Recognition of a PilT domain protein by a nanobody

The starting design was a 119-residue nanobody modelled against a PilT domain protein. Every structure and every effect on binding described here was computed, not measured. Residues are numbered sequentially along each chain, not by an antibody scheme.

Target: MSRHRPYGRLLLDTHVLLWWLADGPELSGELKDRIDTELEVYVSAATVWELSIKAAAGKVTVPEDFSEVVLDGGVGELPIRLVHAQEAGALPLLHRDPFDRMLVAQARIEGLTLVTRDSAIHAYDVPVLAA

Starting design: EVQLVESGGGLVQAGGSLRLFCAASGFTFSNRTRAWLRQAPGKRREWVALILSDGKTYYAKSVKDRFTISRDNAKNTVSLQMNSLKPEDTAIYFCAKDDVVVSPDSDSWGQGTQVTVSS

Predicted structure:
């Protein structure tokens, strides 16, 4: 039996990323410390894509070159690959948000733990760290 | 309760300078990300400057090299020094607590301070 639990390899969802960058009270001190000390913390291109769509629609305001702000914050970039897209499209329709489905797919394929407050994500077979 | 109060706005001729201040109560600025945004008449609110919790700063291209964001943790304030002002800088300027991505529905900003730049 393979040990497939990716201890210490984190993928932040969109809200967790924003709360962490802002050093906001929405994240517990314990979770902030865990993210700060983790060797591998990633953000998906899907997250930047989602925020860019919302910004173009006037739903949020983001800094220019938001991708640079994110990477300078100390997280690693997780690009979207063809295998991620195929997996995301094949997921059961338990969650309708295509950006969240991409995060689940990437976490499964890359062996990452998805950090999220969305309890609906637990319905998928993916490691989750509750935010 | 969190309160943000912007000040320092006014009428200035093109090429002039202003310094805006944002004072906060009900929370501590130290190690918190802060932003300045602005809204011109008939336009959507846009970000202007950002200072991250580690002190790194970022600016909109339209204001880069003219504006400087800074933070004074002892006074629990953030400021925006605006030099070489242009008529297109005319706007209401807001300081925001939710600092990297800002929703129009957020309760995390003050009333704003008007900056008017005449030609």
């Amino acid at each position: 039996m393979s040990r497939h639990r990716p201890y210490g390899r984190l993928l932040l969802d969109t809200h967790v990323l924003l709360w962490w960058l802002a050093d906001g009270p929405e994240l517990s001190g314990e979770l902030k410390d865990r993210i700060d000390t983790e060797l591998e913390v990633y953000v998906s291109a899907a997250t930047v894509w989602e925020l860019s769509i919302k910004a173009a629609a006037g739903k949020v305001t983001v800094p220019e070159d938001f991708s640079e702000v994110v990477l300078d914050g100390g997280v690693g970039e997780l690009p979207i690959r063809l295998v991620h897209a195929q997996e995301a499209g094949a997921l059961p329709l338990l969650h309708r948000d295509p950006f969240d489905r991409m995060l689940v797919a990437q976490a499964r394929i890359e062996g990452l733990t998805l950090v999220t407050r969305d309890s609906a994500i637990h319905a998928y077979d993916v490691p989750v760290l509750a935010a | 309760e969190v309160q943000l109060v912007e000040s320092g706005g006014g009428l200035v001729q093109a090429g002039g300078s202003l310094r805006l201040f944002c004072a906060a109560s009900g929370f501590t600025f130290s190690n918190r990300t802060r932003a300045w945004l602005r809204q011109a008449p008939g336009k959507r609110r846009e970000w202007v400057a950002l200072i991250l919790s580690d002190g790194k700063t970022y600016y909109a291209k339209s204001v880069k090299d003219r504006f400087t964001i800074s933070r004074d943790n002892a006074k629990n304030t953030v400021s925006l020094q605006m030099n070489s002002l242009k008529p297109e800088d005319t706007a209401i300027y807001f300081c925001a607590k939710d600092d990297v991505v800002v929703s129009p529905d957020s309760d995390s900003w003050g009333q704003g301070t008007q900056v008017t730049v005449s030609s």

The nanobody lay across helices and loops of the target. In CDR3, V100 rested against target L21, P63 and F66, V101 met target L18, L51, V60, V62 and F66, and V102 paired its backbone with that of target T61. CDR1 reached target L21 and A22, while CDR2 covered target V69 and D72. From the framework, L37, R44, W47 and K61 contacted the target between A56 and E64. Each variant was compared with the best design up to that point, called the reference.

1. V102I enlarged the CDR3 valine whose backbone was hydrogen-bonded to target T61. When this mutation was applied, predicted binding went down. No reliable pose emerged, so the contacts could not explain the cost of so conservative a change.

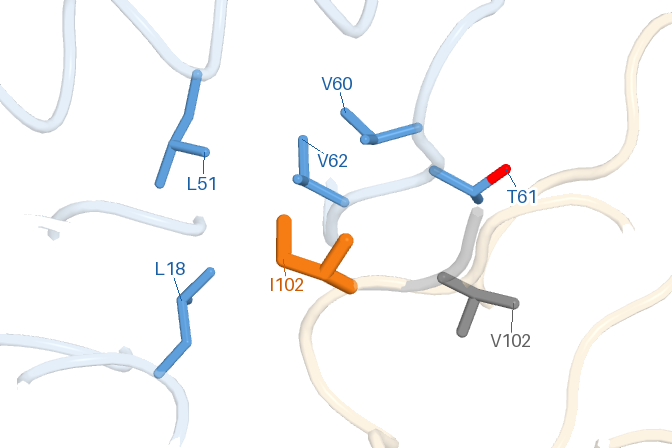
V102I near target V60, T61 and V62, with the old side chain gray, the new one orange and target residues blue. Dashes in these pictures mark polar contacts in a single prediction; some don't hold up in repeat predictions, and the text doesn't count them.

2. T33A trimmed a CDR1 threonine that touched target A22 and hydrogen-bonded to the backbone of target L21. The mutation merited attention because it improved predicted binding, and the variant became the reference. A33 still touched target A22 and now formed a backbone hydrogen bond with it. Binder R32 gained contact with target G24 and a salt bridge to target E26, and binder S53 bonded to target D23. The smaller side chain probably let CDR1 settle closer.

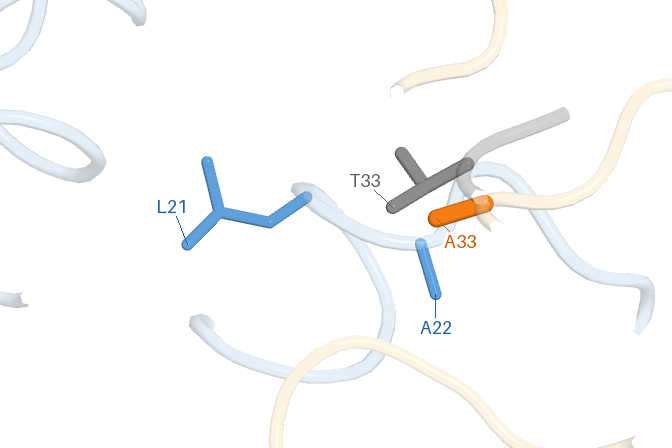
T33A beside target L21 and A22.

3. S53Y replaced the CDR2 serine bonded to target D23, and D99E lengthened a CDR3 aspartate lying against target A22. The variant was predicted to associate less readily than the reference. Y53 touched target D23 without the hydrogen bond, E99 found no lasting partner, and binder R32 lost target G24 and E26. Either larger side chain may have unsettled the neighbouring CDR1.

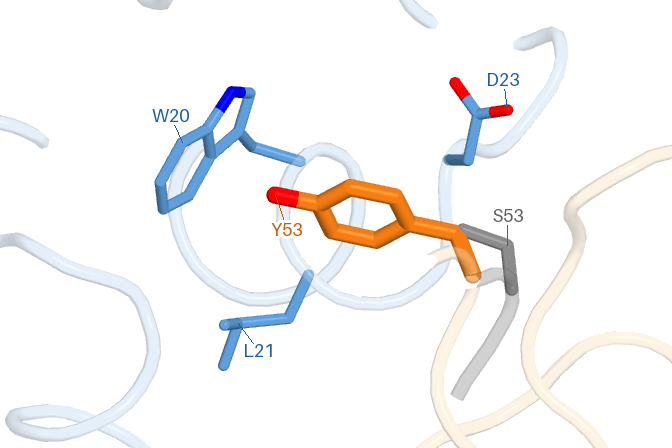
S53Y near target W20, L21 and D23.

4. Y58V removed a CDR2 tyrosine that lay on target V69 and hydrogen-bonded to target D72, while S103F enlarged a CDR3 serine that grazed target K59 and V60. With both applied, computed binding fell sharply, and no dependable pose was found. Valine could not supply the tyrosine's hydrogen bond, but the bulk of F103 was also a possible cause.

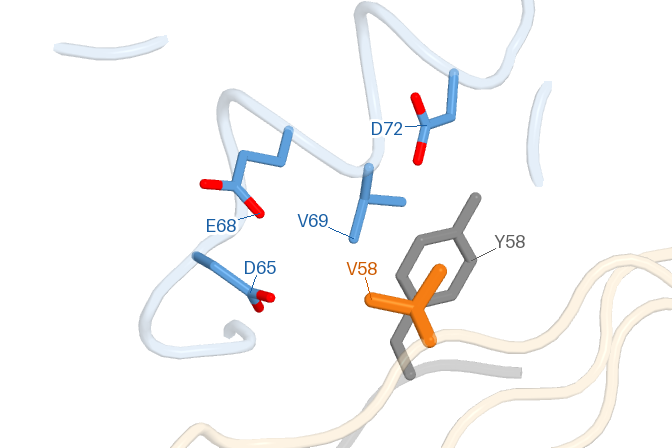
Y58V near target D65, E68, V69 and D72.

5. R32Y replaced the CDR1 arginine that touched target A22 and G24 and paired with target E26, and Y58F removed the hydroxyl directed at target D72. The pair was notable for greatly impairing predicted binding. The binder could not be placed with confidence. Both mutations took away groups that had bonded to target acids, a plausible cost that could not be assigned to either alone.

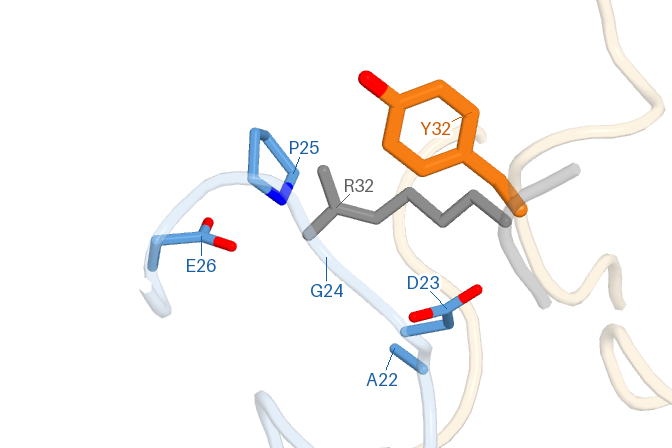
R32Y beside the target stretch from A22 to E26.

6. D99I and S103T altered CDR3, where the aspartate touched target A22 and the serine only brushed target K59 and V60. This variant was predicted to associate more readily than the reference, and replaced it. I99 nestled against target L21, A22, P63 and F66, while T103 hydrogen-bonded to the target backbone at G58 and K59. The loop appeared to shift by a residue: binder V100 now met target V60 and V62, and binder V101 paired with target T61. Some contacts lapsed, including the bond from binder S53 to target D23. Isoleucine probably suited the nonpolar patch better than a carboxylate, although the two mutations were not tested separately.

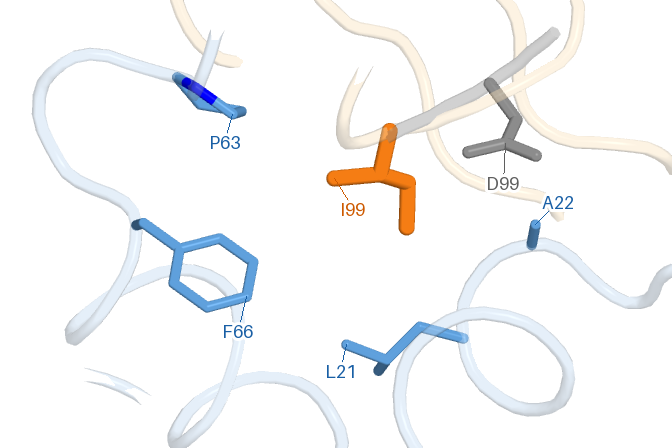
D99I among target L21, A22, P63 and F66.

7. K56R changed a CDR2 lysine bonded to the backbone of target D72, and I99R replaced the isoleucine on target L21, A22, P63 and F66. When both were introduced, predicted binding dropped steeply. There was no trustworthy pose to inspect. Burying a charge in the nonpolar patch seemed the likelier cause, though K56R may have contributed.

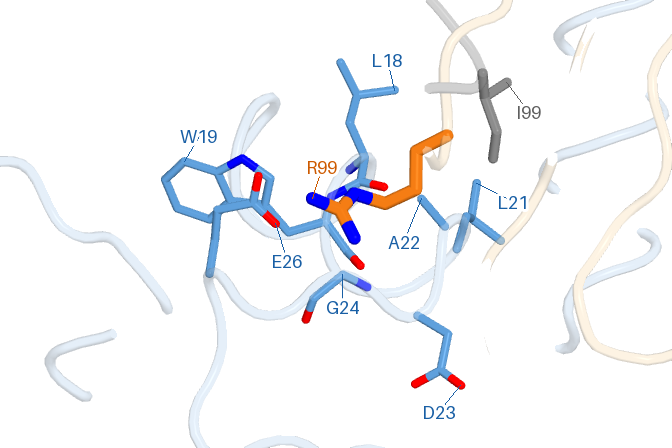
I99R, with the variant laid onto the earlier design's pose, near target L18, L21, A22 and E26.

8. L50D put an acid in place of the CDR2 leucine on target V69, and I99T made the residue on the target's L21 and F66 patch smaller and more polar. The combination was instructive because it severely weakened modelled binding. The pose was uncertain, but both mutations probably gave up hydrophobic contact while adding groups that prefer water.

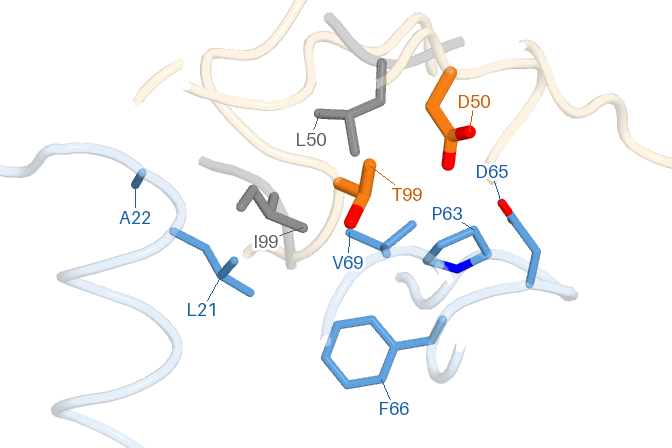
I99T and L50D near target L21, A22, P63, F66 and V69.

9. L52I reshaped another CDR2 leucine on target V69, and I99W enlarged the isoleucine on target L21, A22, P63 and F66. The variant was expected to associate far less readily than the reference. W99 kept those partners and added target V69, but I52 made no persistent contact. Binder V100 lost target F66, and binder T103 lost its bond to target G58. The indole may have displaced CDR3, gaining contact at its neighbours' expense, though L52I could also have mattered.

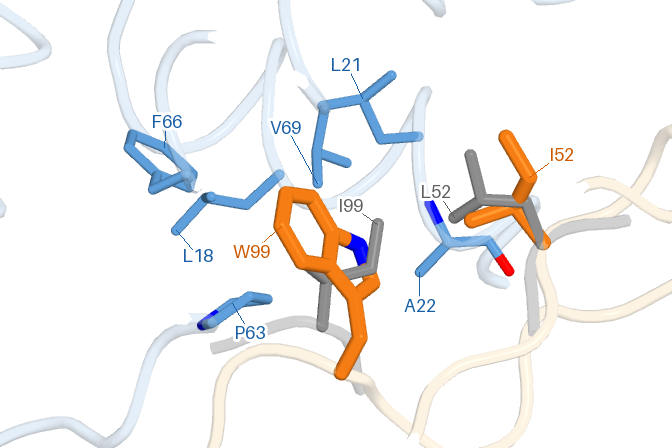
I99W and L52I near target L21, P63, F66 and V69.

10. I99E charged the position facing target L21, A22, P63 and F66, and V101Q replaced the valine whose backbone paired with target T61. With these in place, predicted binding went far down. No convincing pose resulted. A carboxylate would probably have been costly to bury there, and glutamine may have supported an extended backbone less well than the branched valine.

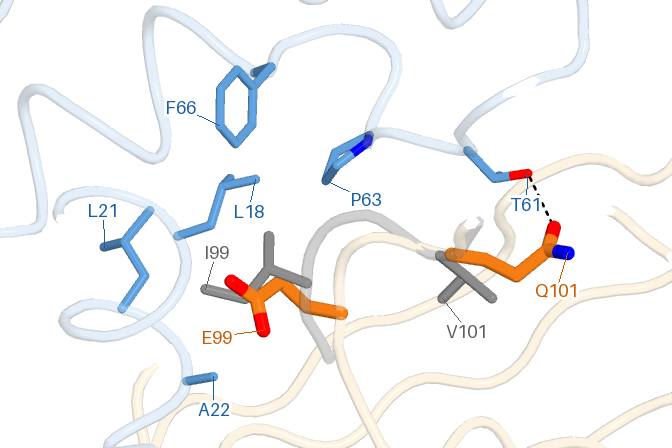
I99E and V101Q near target L21, T61, P63 and F66.

11. A33M enlarged the alanine held against target A22, and L52V shortened the leucine on target V69. The pair deserved a look because it strongly impaired computed binding. M33 touched target L21 and lacked the backbone bond to target A22, while V52 scarcely reached target V69. Binder I99 lost target A22 and P63, and new contacts, including a salt bridge from binder K56 to target D72, did not compensate. Together with T33A, this suggested limited room at position 33, although A33M was not isolated.

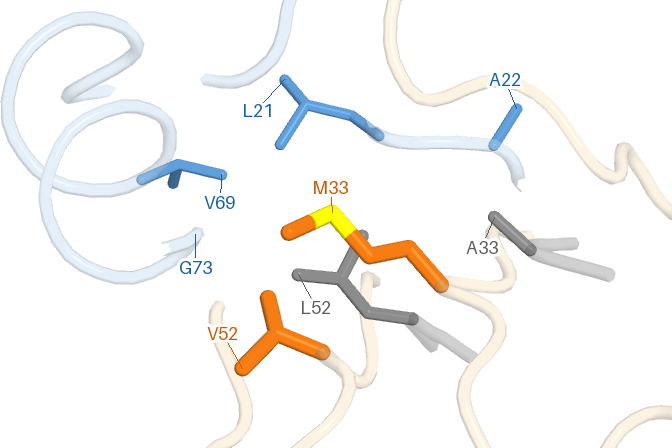
A33M and L52V near target L21, A22, V69 and G73.

12. Y58H changed the tyrosine on target V69 and D72, and V100M lengthened the valine among target L18, L51, V60, V62 and F66. In the prediction, this variant associated less readily than the reference. H58 kept a hydrogen bond to target D72, and M100 exchanged target V60 for P63. Binder I99 lost target A22, P63 and F66, so methionine may have crowded its neighbour, with the histidine's share unknown.

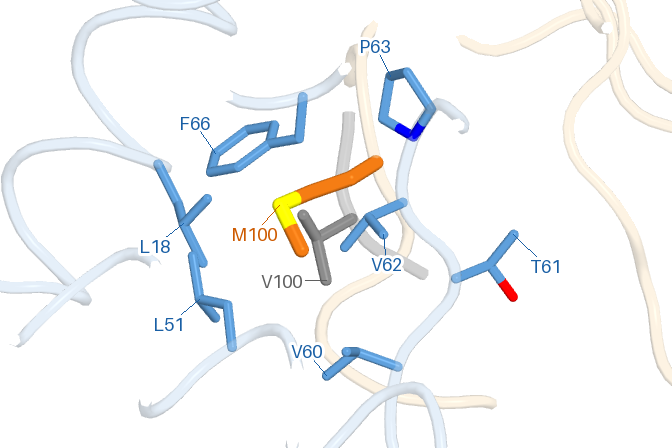
V100M among target L18, L51, V60, V62, P63 and F66.

13. S53P replaced the CDR2 serine, by now only skimming target D23, and P104D changed a CDR3 proline with no regular target contact. When both were applied, predicted binding went up, and the variant became the reference. P53 rested against target A22 and D23, whereas D104 still had no steady partner. Proline may have stiffened CDR2 in a fitting shape. Any contribution from D104 was not evident in the contacts.

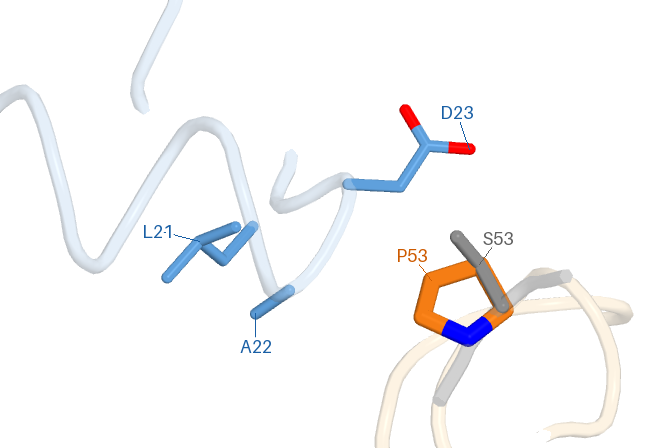
S53P beside target L21, A22 and D23.

14. Y58H and I99T changed the tyrosine on target V69 and D72 and the isoleucine on target L21, A22, P63 and F66. The combination was of interest because it greatly reduced predicted binding. H58 hydrogen-bonded to target D65 and D72, but T99 only grazed target A22. Binder R32 lost its salt bridge, and binder P53 left target A22 and D23. Added polar contact at position 58 apparently could not offset the loosening around target A22.

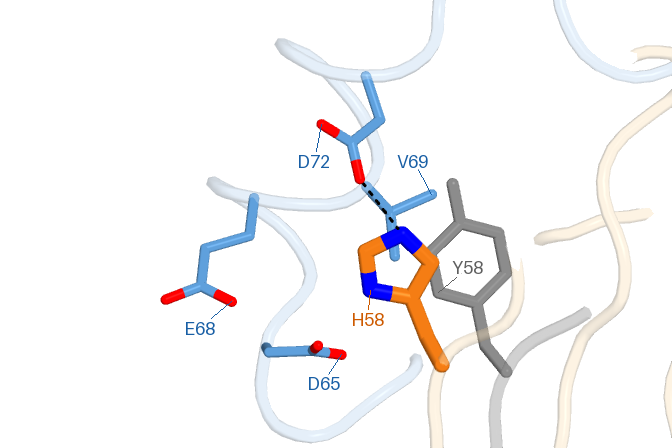
Y58H near target D65, E68, V69 and D72.

15. V100W enlarged the valine among target L18, L51, V60, V62 and F66, and T103Q replaced the threonine bonded to target G58 and K59. The variant was modelled as associating less readily than the reference. W100 reached target H15 but lost target V62 and F66. Q103 kept its backbone pairing with target K59 but lacked threonine's side-chain hydrogen bonds. Both longer residues probably fitted less well than the short, branched originals.

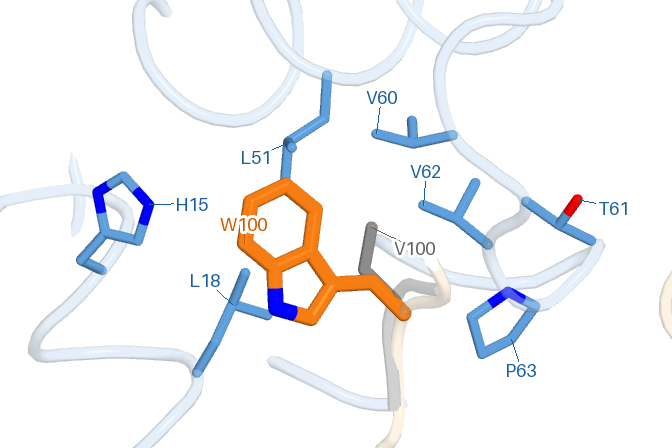
V100W near target H15, L18, L51, V60 and V62.

16. N31Y replaced a CDR1 asparagine at the fringe of target A22, and L50D replaced the leucine on target V69. With both applied, predicted binding fell a long way. Y31 made only glancing contact with target A22, D23 and G24, as did D50 with target P63. Binder W47 lost target V62, and binder V100 lost target L51. Binder D98 moved away from the like-charged target E26, evidently without offsetting these losses. An acid facing nonpolar surface was the likelier cause, consistent with the earlier L50D variant, though neither isolated it.

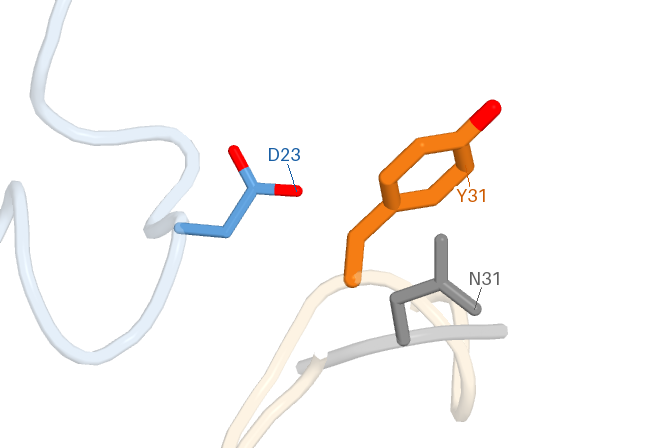
N31Y near target D23.

The best design was variant 13, which carried T33A, S53P, D99I, S103T and P104D. It was predicted to bind far better than the starting design, and its interface was modelled with confidence.

Final design: EVQLVESGGGLVQAGGSLRLFCAASGFTFSNRARAWLRQAPGKRREWVALILPDGKTYYAKSVKDRFTISRDNAKNTVSLQMNSLKPEDTAIYFCAKDIVVVTDDSDSWGQGTQVTVSS

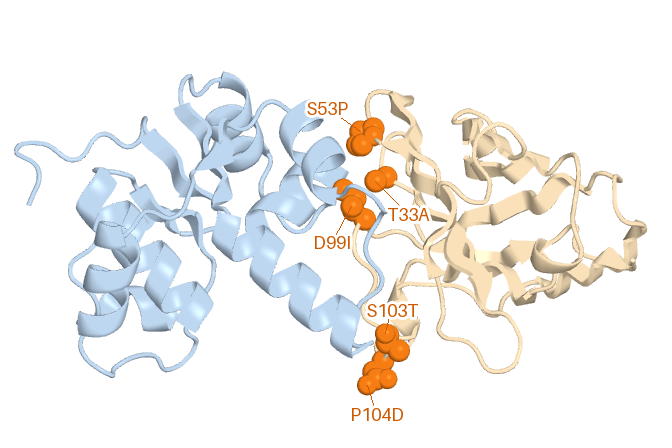
The final complex, with the target pale blue, the binder pale orange and side chains that differ from the start as orange spheres.

The predictions favored a compact hydrophobic centre in CDR3: I99 against target L21, A22, P63 and F66, and V100 against target L18, L51, V60, V62 and F66. Beside it, binder V101 and the short, hydroxyl-bearing T103 hydrogen-bonded to the target backbone between G58 and T61. Near target A22, they favored a small residue at binder position 33, the only gain traced to a single mutation, and accommodated proline at 53. Nonpolar binder W47 and L50 covered target V62, P63 and V69, while binder R32, K56 and Y58 supplied polar partners for target E26 and D72.

The predictions disfavored charged, polar or very bulky residues at binder position 99, larger residues at 33, 100 and 102, an acid at 50, and replacement of Y58. Most of these lessons came from paired mutations and were therefore inferences. Overall, the predictions favored side chains that fitted their own site while leaving their neighbours' contacts in place.